# Nanobody variants against a rhodanese domain protein

Target, the rhodanese domain protein from Clostridium tyrobutyricum: MKHFRIITDKELKKLLEGPRPPILIDVRDNDEFCKGHIKTSKNIPIEDFEDAIKKMKLNNNAIIVVYCKTGKSSLIACNILKDLGFKKIYNFRGIDNWHYKLKCN

Starting nanobody, numbered sequentially along the chain: EVQLVESGGGLVQPGGSLTLSCAASGFLVFAHNMAWYRQAPGKKRELVAGISLSGSTKYMDSVKGRFTISRDNAKNSVYLQMNSLRAEDTAVYYCARLKASEVKFDDEVDSWGQGTLVTVSS

All structures and binding effects described here were predicted by computation, not measured experimentally.

1. The first substitution was Phe30→Tyr in the binder's CDR1, where the phenyl ring lay against target Asn79, Ile80 and Asp83. The variant showed a large predicted gain in affinity and became the parent sequence. Tyr30 still packed against Asn79 and Ile80, and it hydrogen-bonded to their backbone and to Asp83. The hydroxyl probably satisfied polar groups that a bare ring could only cover.

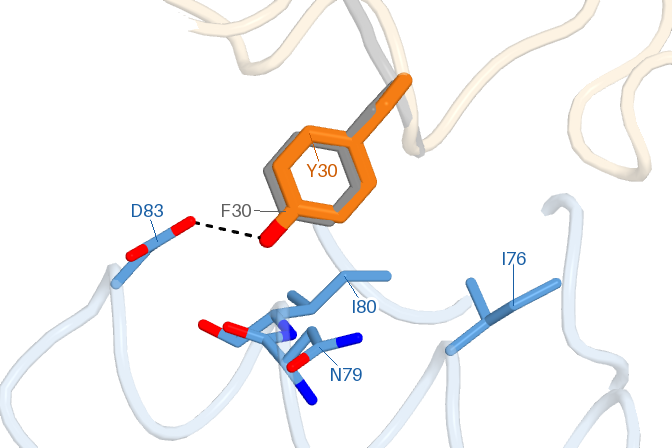
Phe30→Tyr, with the old side chain in gray, the new one in orange, and target Ile76, Asn79, Ile80 and Asp83 in blue. Throughout, dashed lines are the polar contacts of just the one model drawn; a bond that most other predictions lack is treated as absent in the text.

2. Ala100→Gly removed a methyl group from a CDR3 residue that only grazed target Glu47. Predicted binding went up, and the substitution was carried forward. Gly100 made the same marginal contact, so the interface offered no explanation, although glycine may have let the loop settle more comfortably.

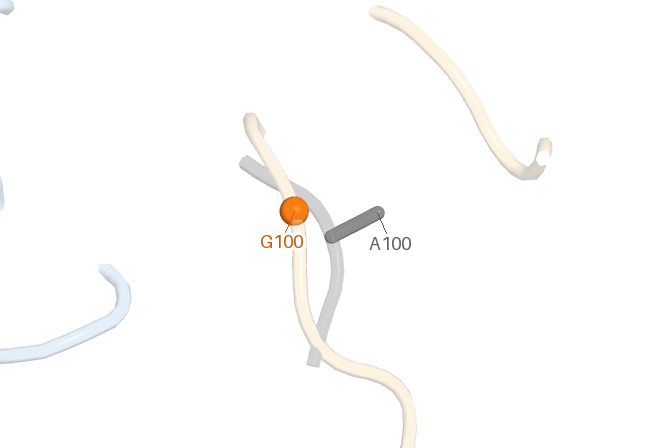
Ala100→Gly, with no target residue near enough to be drawn.

3. Leu28→Thr and Tyr30→Phe were combined in CDR1. Leu28 rested on target Glu50, Ile80 and Asp83, with a backbone hydrogen bond to Glu50, while Tyr30 bonded to Asn79, Ile80 and Asp83. The pair was predicted to disfavor complex formation strongly and was dropped. No reliable pose emerged. Losing the hydroxyl presumably contributed, given the first variant, but this comparison could not apportion the loss.

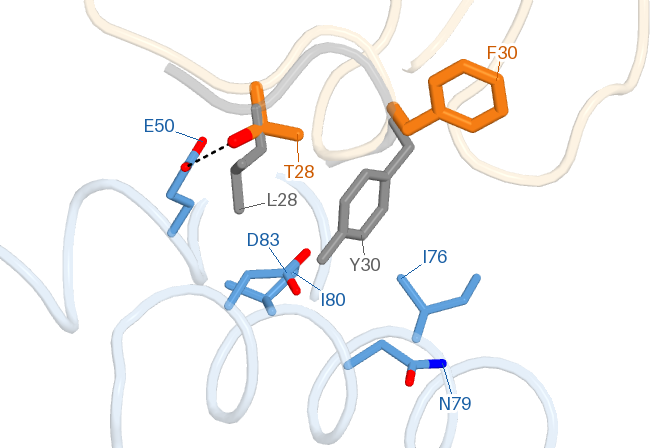
Leu28→Thr and Tyr30→Phe with target Glu50, Ile76, Asn79, Ile80 and Asp83.

4. Leu53→Trp in CDR2 came with Glu102→His in CDR3. Leu53 sat on target Ile46 and Ile76, whereas Glu102 had no stable partner. After these substitutions, computed affinity fell far below that of the parent sequence, which was retained. Trp53 touched both isoleucines, Ser73 and Glu47, hydrogen-bonding to the last, and His102 remained unengaged. These added contacts did not explain the loss; the indole may have fitted awkwardly, but neither change was tested alone.

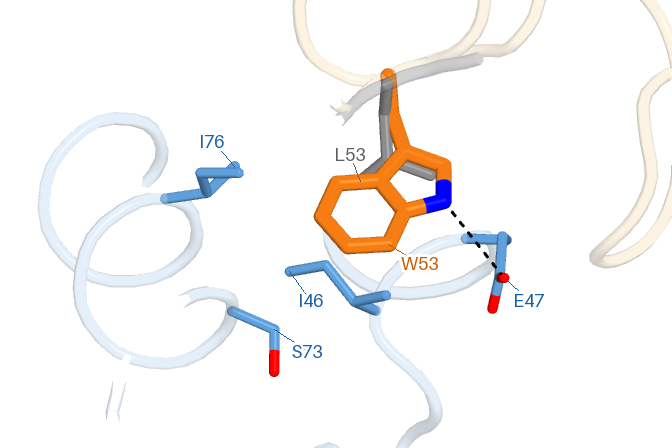
Leu53→Trp beside target Ile46, Glu47, Ser73 and Ile76.

5. His32→Tyr replaced the CDR1 imidazole that hydrogen-bonded to target Glu50. Modelled binding went down sharply, and histidine stayed. The variant could not be placed on the target with confidence. Tyrosine was probably too long to reproduce the histidine's hydrogen-bond geometry.

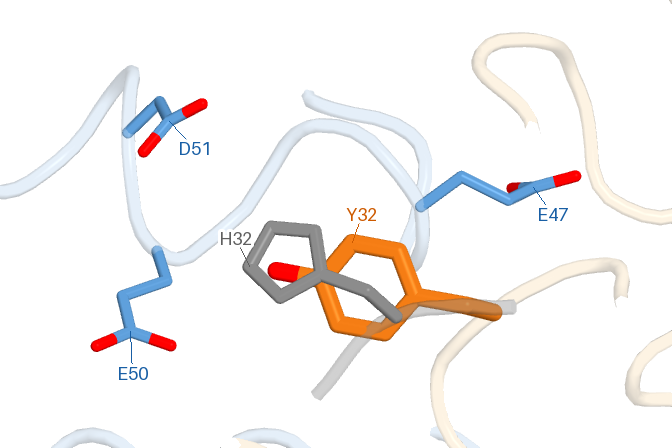
His32→Tyr near target Glu47, Glu50 and Asp51.

6. Gly100→Tyr put a large ring at the CDR3 position that just brushed target Glu47. In the model this disfavored complex formation, so glycine was kept. Tyr100 hydrogen-bonded to target Asp29 and lay against Pro45 and Glu47, contacts that looked useful in themselves. Since glycine had also outranked alanine, backbone freedom may have mattered more here than side-chain contact.

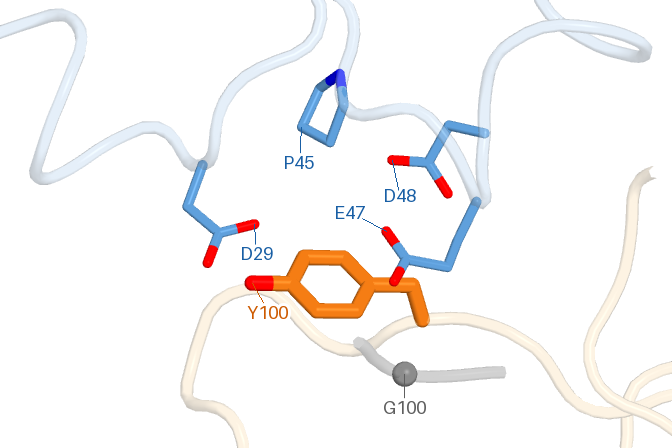
Gly100→Tyr with target Asp29, Pro45, Glu47 and Asp48.

7. Ala31→Arg enlarged a CDR1 residue whose methyl group touched target Ile80. The binder showed a large predicted loss in affinity, and the parent sequence stood. There was no trustworthy pose to inspect. Despite the acidic residues nearby, the space against Ile80 was probably too tight for a long, charged side chain.

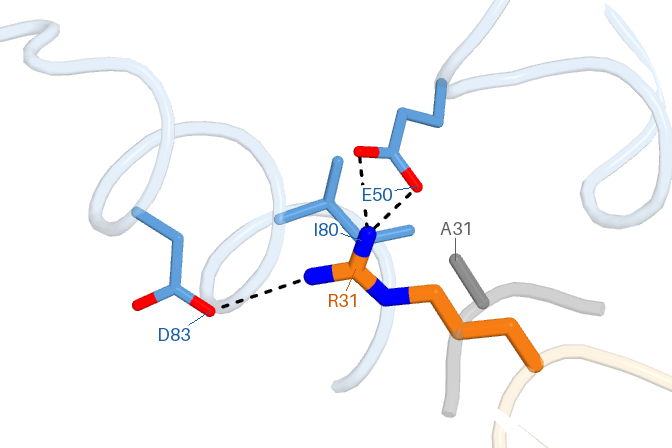
Ala31→Arg near target Glu50, Ile80 and Asp83.

8. Arg97→Lys conserved the charge of the CDR3 residue that formed a salt bridge with target Asp51. Predicted binding went down, and arginine was retained. Lys97 still made the bridge, so charge alone seemed insufficient. A guanidinium reaches farther than lysine's amine and can offer a carboxylate paired hydrogen bonds, which may account for the difference.

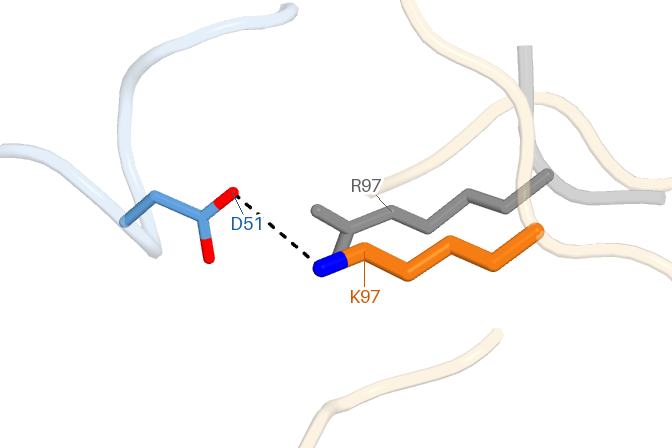
Arg97→Lys with target Asp51.

9. Leu28→Thr, on its own, shortened the CDR1 side chain lying across target Glu50, Ile80 and Asp83. It was computed to disfavor the complex strongly and was not kept. Thr28 preserved the backbone bond to Glu50 and added another hydrogen bond to it, and binder Ala31 now touched Glu50 too. The leucine's packing was gone, however, and the polar contact apparently could not replace it.

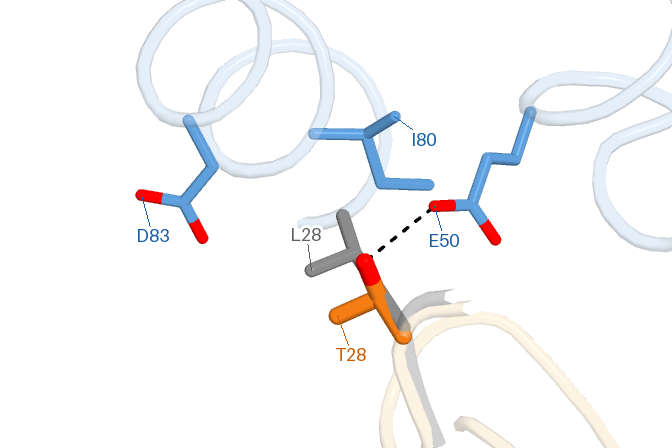
Leu28→Thr beside target Glu50, Ile80 and Asp83.

10. Gly26→Tyr and Ala31→Asn altered two small CDR1 residues, the first making a backbone hydrogen bond to target Lys54 and the second contacting Ile80. Afterward, predicted affinity was far below that of the parent sequence, and both were discarded. No dependable pose was obtained. Tyrosine might have distorted the backbone, or asparagine crowded Ile80, but the effects could not be separated.

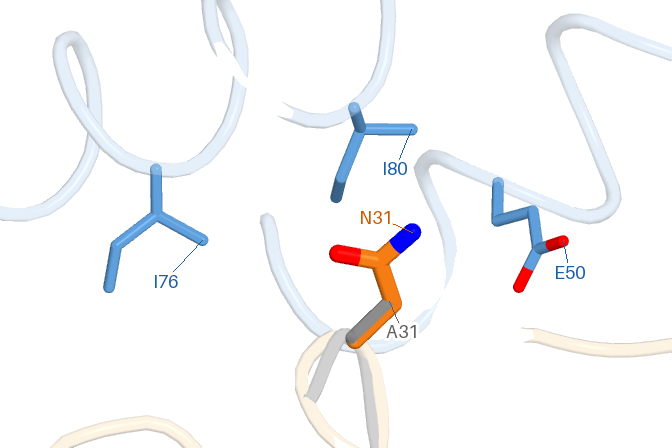
Ala31→Asn, with the variant laid onto the earlier design's pose, near target Glu50, Ile76 and Ile80.

11. Ser54→Phe changed a CDR2 residue that had no consistent contact with the target. Computed binding went up, and this variant became the parent sequence. Phe54 lay against target Lys72 and Ile76. The ring probably extended the hydrophobic patch begun by binder Leu53, covering the isoleucine and the aliphatic stem of the lysine.

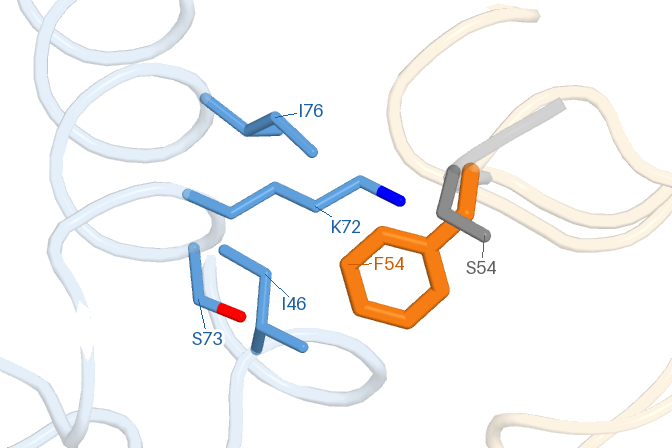
Ser54→Phe with target Ile46, Lys72, Ser73 and Ile76.

12. Arg97→Ser put a short, neutral side chain in place of the CDR3 partner of target Asp51. The change was predicted to weigh heavily against complex formation and was set aside. The binding geometry was left uncertain. Serine cannot form a salt bridge, and the milder loss with lysine suggested that a long cation was needed here.

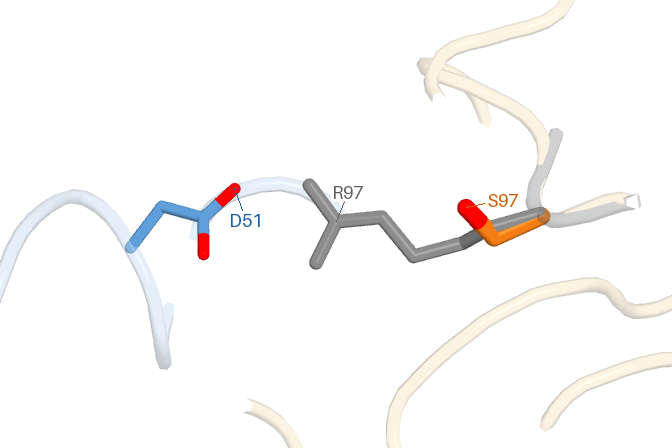
Arg97→Ser, with the variant laid onto the earlier design's pose, near target Asp51.

13. Ser101→Lys and Asp107→Gly were made together in CDR3. Ser101 scarcely reached target Glu47, and Asp107 had no lasting contact. The binder gained predicted affinity, and both substitutions entered the parent sequence. Lys101 lay against Asp29, in a target loop, and formed a salt bridge with it, while Gly107 remained unengaged. The bridge was a plausible cause, but removing a negative charge from a binder facing an acidic surface could also have helped.

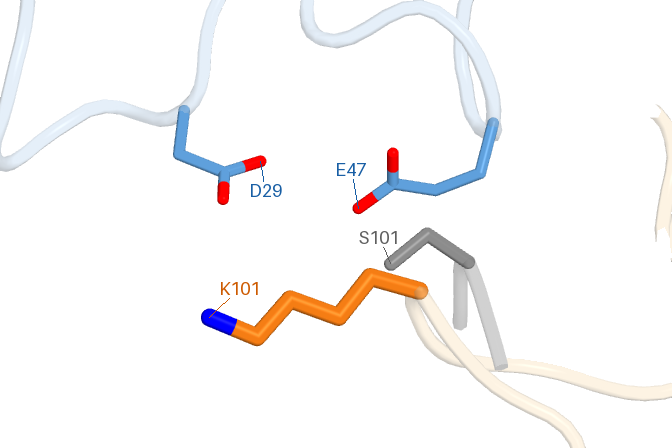
Ser101→Lys with target Asp29 and Glu47.

14. Leu53→Ile moved the branch point of the CDR2 side chain now touching target Ile46, Glu47 and Ile76. Predicted binding stayed about level, and leucine remained. Ile53 met the same residues, suggesting that this patch accepted either shape of medium-sized aliphatic group.

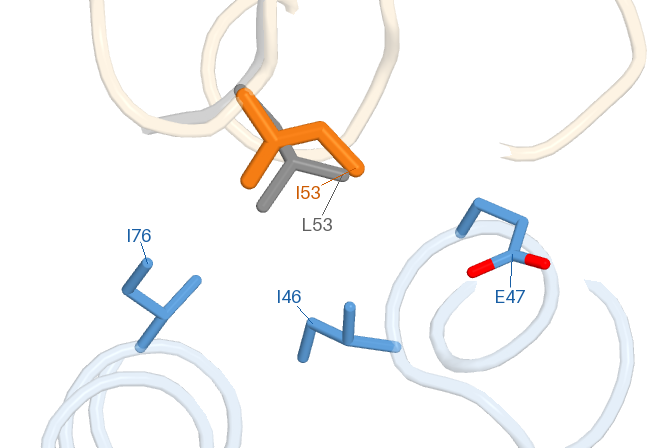
Leu53→Ile beside target Ile46, Glu47 and Ile76.

15. Leu28→Thr was made in the updated parent sequence, where the leucine still covered target Glu50, Ile80 and Asp83. It again strongly disfavored the modelled complex and was dropped. Thr28 hydrogen-bonded to Glu50 as before but lost the packing, while binder Ala31 and Lys101 picked up contacts with target Glu50 and Glu47, respectively. The gains in the other loops apparently had not made the leucine's packing dispensable.

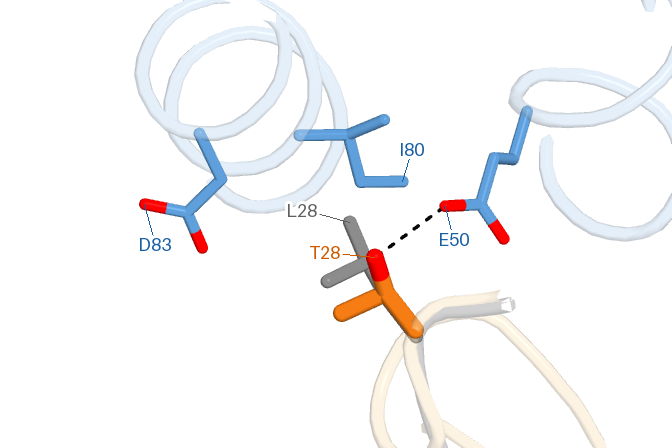
Leu28→Thr with target Glu50, Ile80 and Asp83.

16. Glu108→Arg reversed the charge of a CDR3 residue with no regular target partner. Predicted affinity was on a par with the parent sequence, which was left unchanged. Arg108 found no partner either, so extra positive charge seemed of little use without a carboxylate to pair with.

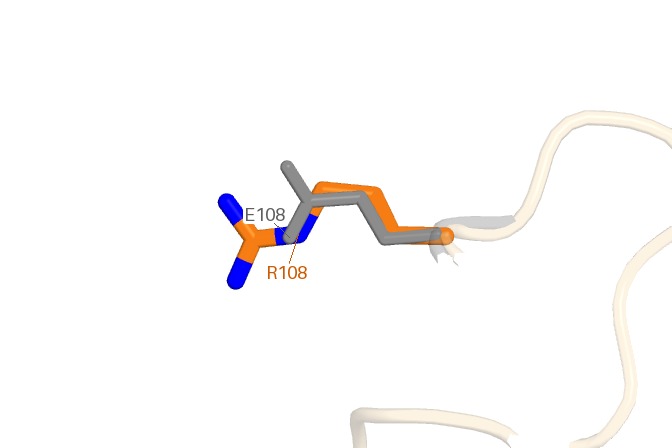
Glu108→Arg, with no target residue close enough to be shown.

17. Phe54→Tyr added a hydroxyl to the CDR2 ring, which by then rested on target Lys72, Ser73 and Ile76. Computed binding hardly moved, and phenylalanine stayed. Tyr54 kept the packing against Lys72 and Ile76 and hydrogen-bonded to Ser73. The ring probably supplied the benefit, with the new bond only repaying the cost of desolvating the hydroxyl.

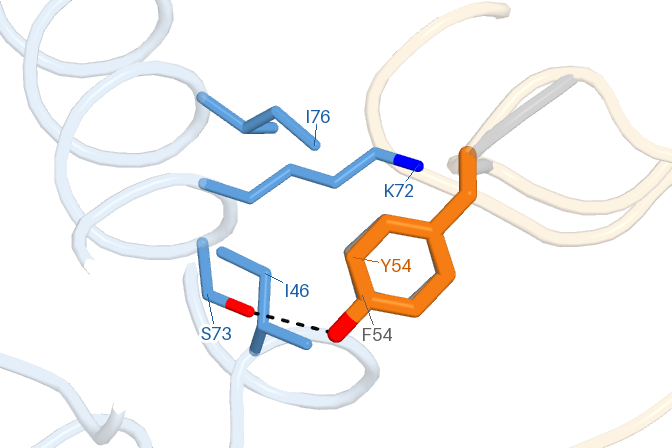
Phe54→Tyr near target Ile46, Lys72, Ser73 and Ile76.

18. Leu28→Ile placed an isomer at the CDR1 site contacting target Glu50, Ile80 and Asp83. It was predicted to leave complex formation essentially unaffected and was not adopted. Ile28 retained the backbone bond and the packing against Glu50 and Ile80, exchanging Asp83 for target Leu84. Because isoleucine is also β-branched, threonine had more likely suffered from its small size and polarity than from its branching.

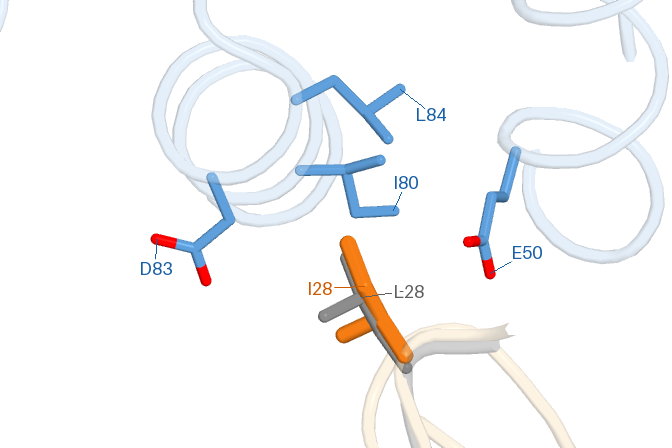
Leu28→Ile with target Glu50, Ile80, Asp83 and Leu84.

19. Leu28→Arg and Phe54→Gly changed the CDR1 contact with target Glu50, Ile80 and Asp83 and the CDR2 contact with Lys72, Ser73 and Ile76. The binder lost predicted affinity, and the parent sequence stood. Arg28 kept its Glu50 contacts and formed a salt bridge with Asp83 but left Ile80, and Gly54 had no stable contact. Binder Tyr30 and Ala31 newly touched target Ile76 and Glu50, respectively. Losing the ring could have explained the decline, so the arginine's own effect remained unresolved.

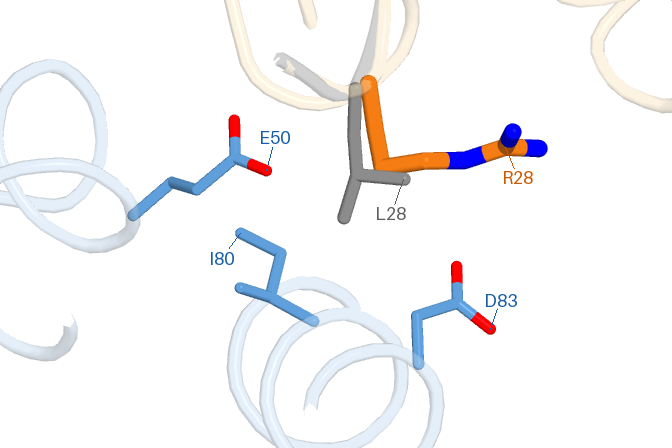
Leu28→Arg beside target Glu50, Ile80 and Asp83.

The best design overall was variant 13, carrying Phe30→Tyr, Ser54→Phe, Ala100→Gly, Ser101→Lys and Asp107→Gly. Its interface was modelled with confidence, and it was predicted to bind far better than the starting nanobody.

Its sequence: EVQLVESGGGLVQPGGSLTLSCAASGFLVYAHNMAWYRQAPGKKRELVAGISLFGSTKYMDSVKGRFTISRDNAKNSVYLQMNSLRAEDTAVYYCARLKGKEVKFDGEVDSWGQGTLVTVSS

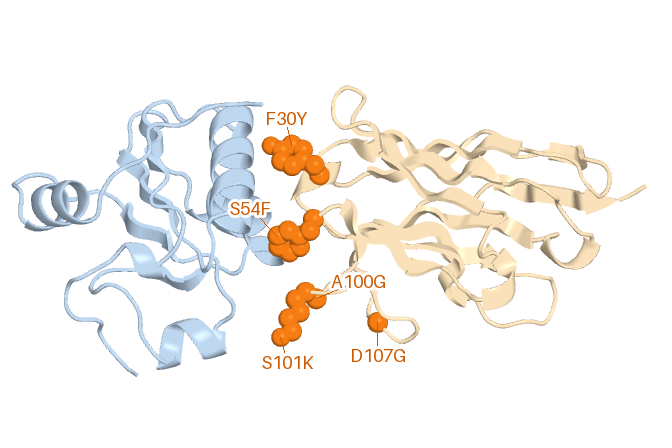
The whole final complex, with the target in pale blue, the binder in pale orange and the side chains that differ from the start as orange spheres.

The predictions favored a binder that covered the isoleucines of this largely helical site and paired with the surrounding carboxylates. In CDR1, that meant leucine or isoleucine at 28 and a small alanine at 31 against target Ile80, histidine at 32 for Glu50, and tyrosine at 30 for Asp83 and the nearby backbone. Binder Gly26 added a backbone bond to target Lys54. In CDR2, it meant a medium aliphatic residue at 53 over target Ile46 and Ile76, and an aromatic ring at 54 over Lys72 and Ile76. In CDR3, the preference was for arginine at 97 opposite target Asp51 and glycine at 100. Lysine at 101 opposite target Asp29 was also favored, though tested only together with binder Gly107.

The predictions argued against threonine at binder position 28, arginine at 31, tyrosine at 32 or 100, and a shorter residue at 97, with tryptophan at 53 also suspect. Extra contacts were no guarantee of better predicted binding, and a charge reversal without a target partner made little difference.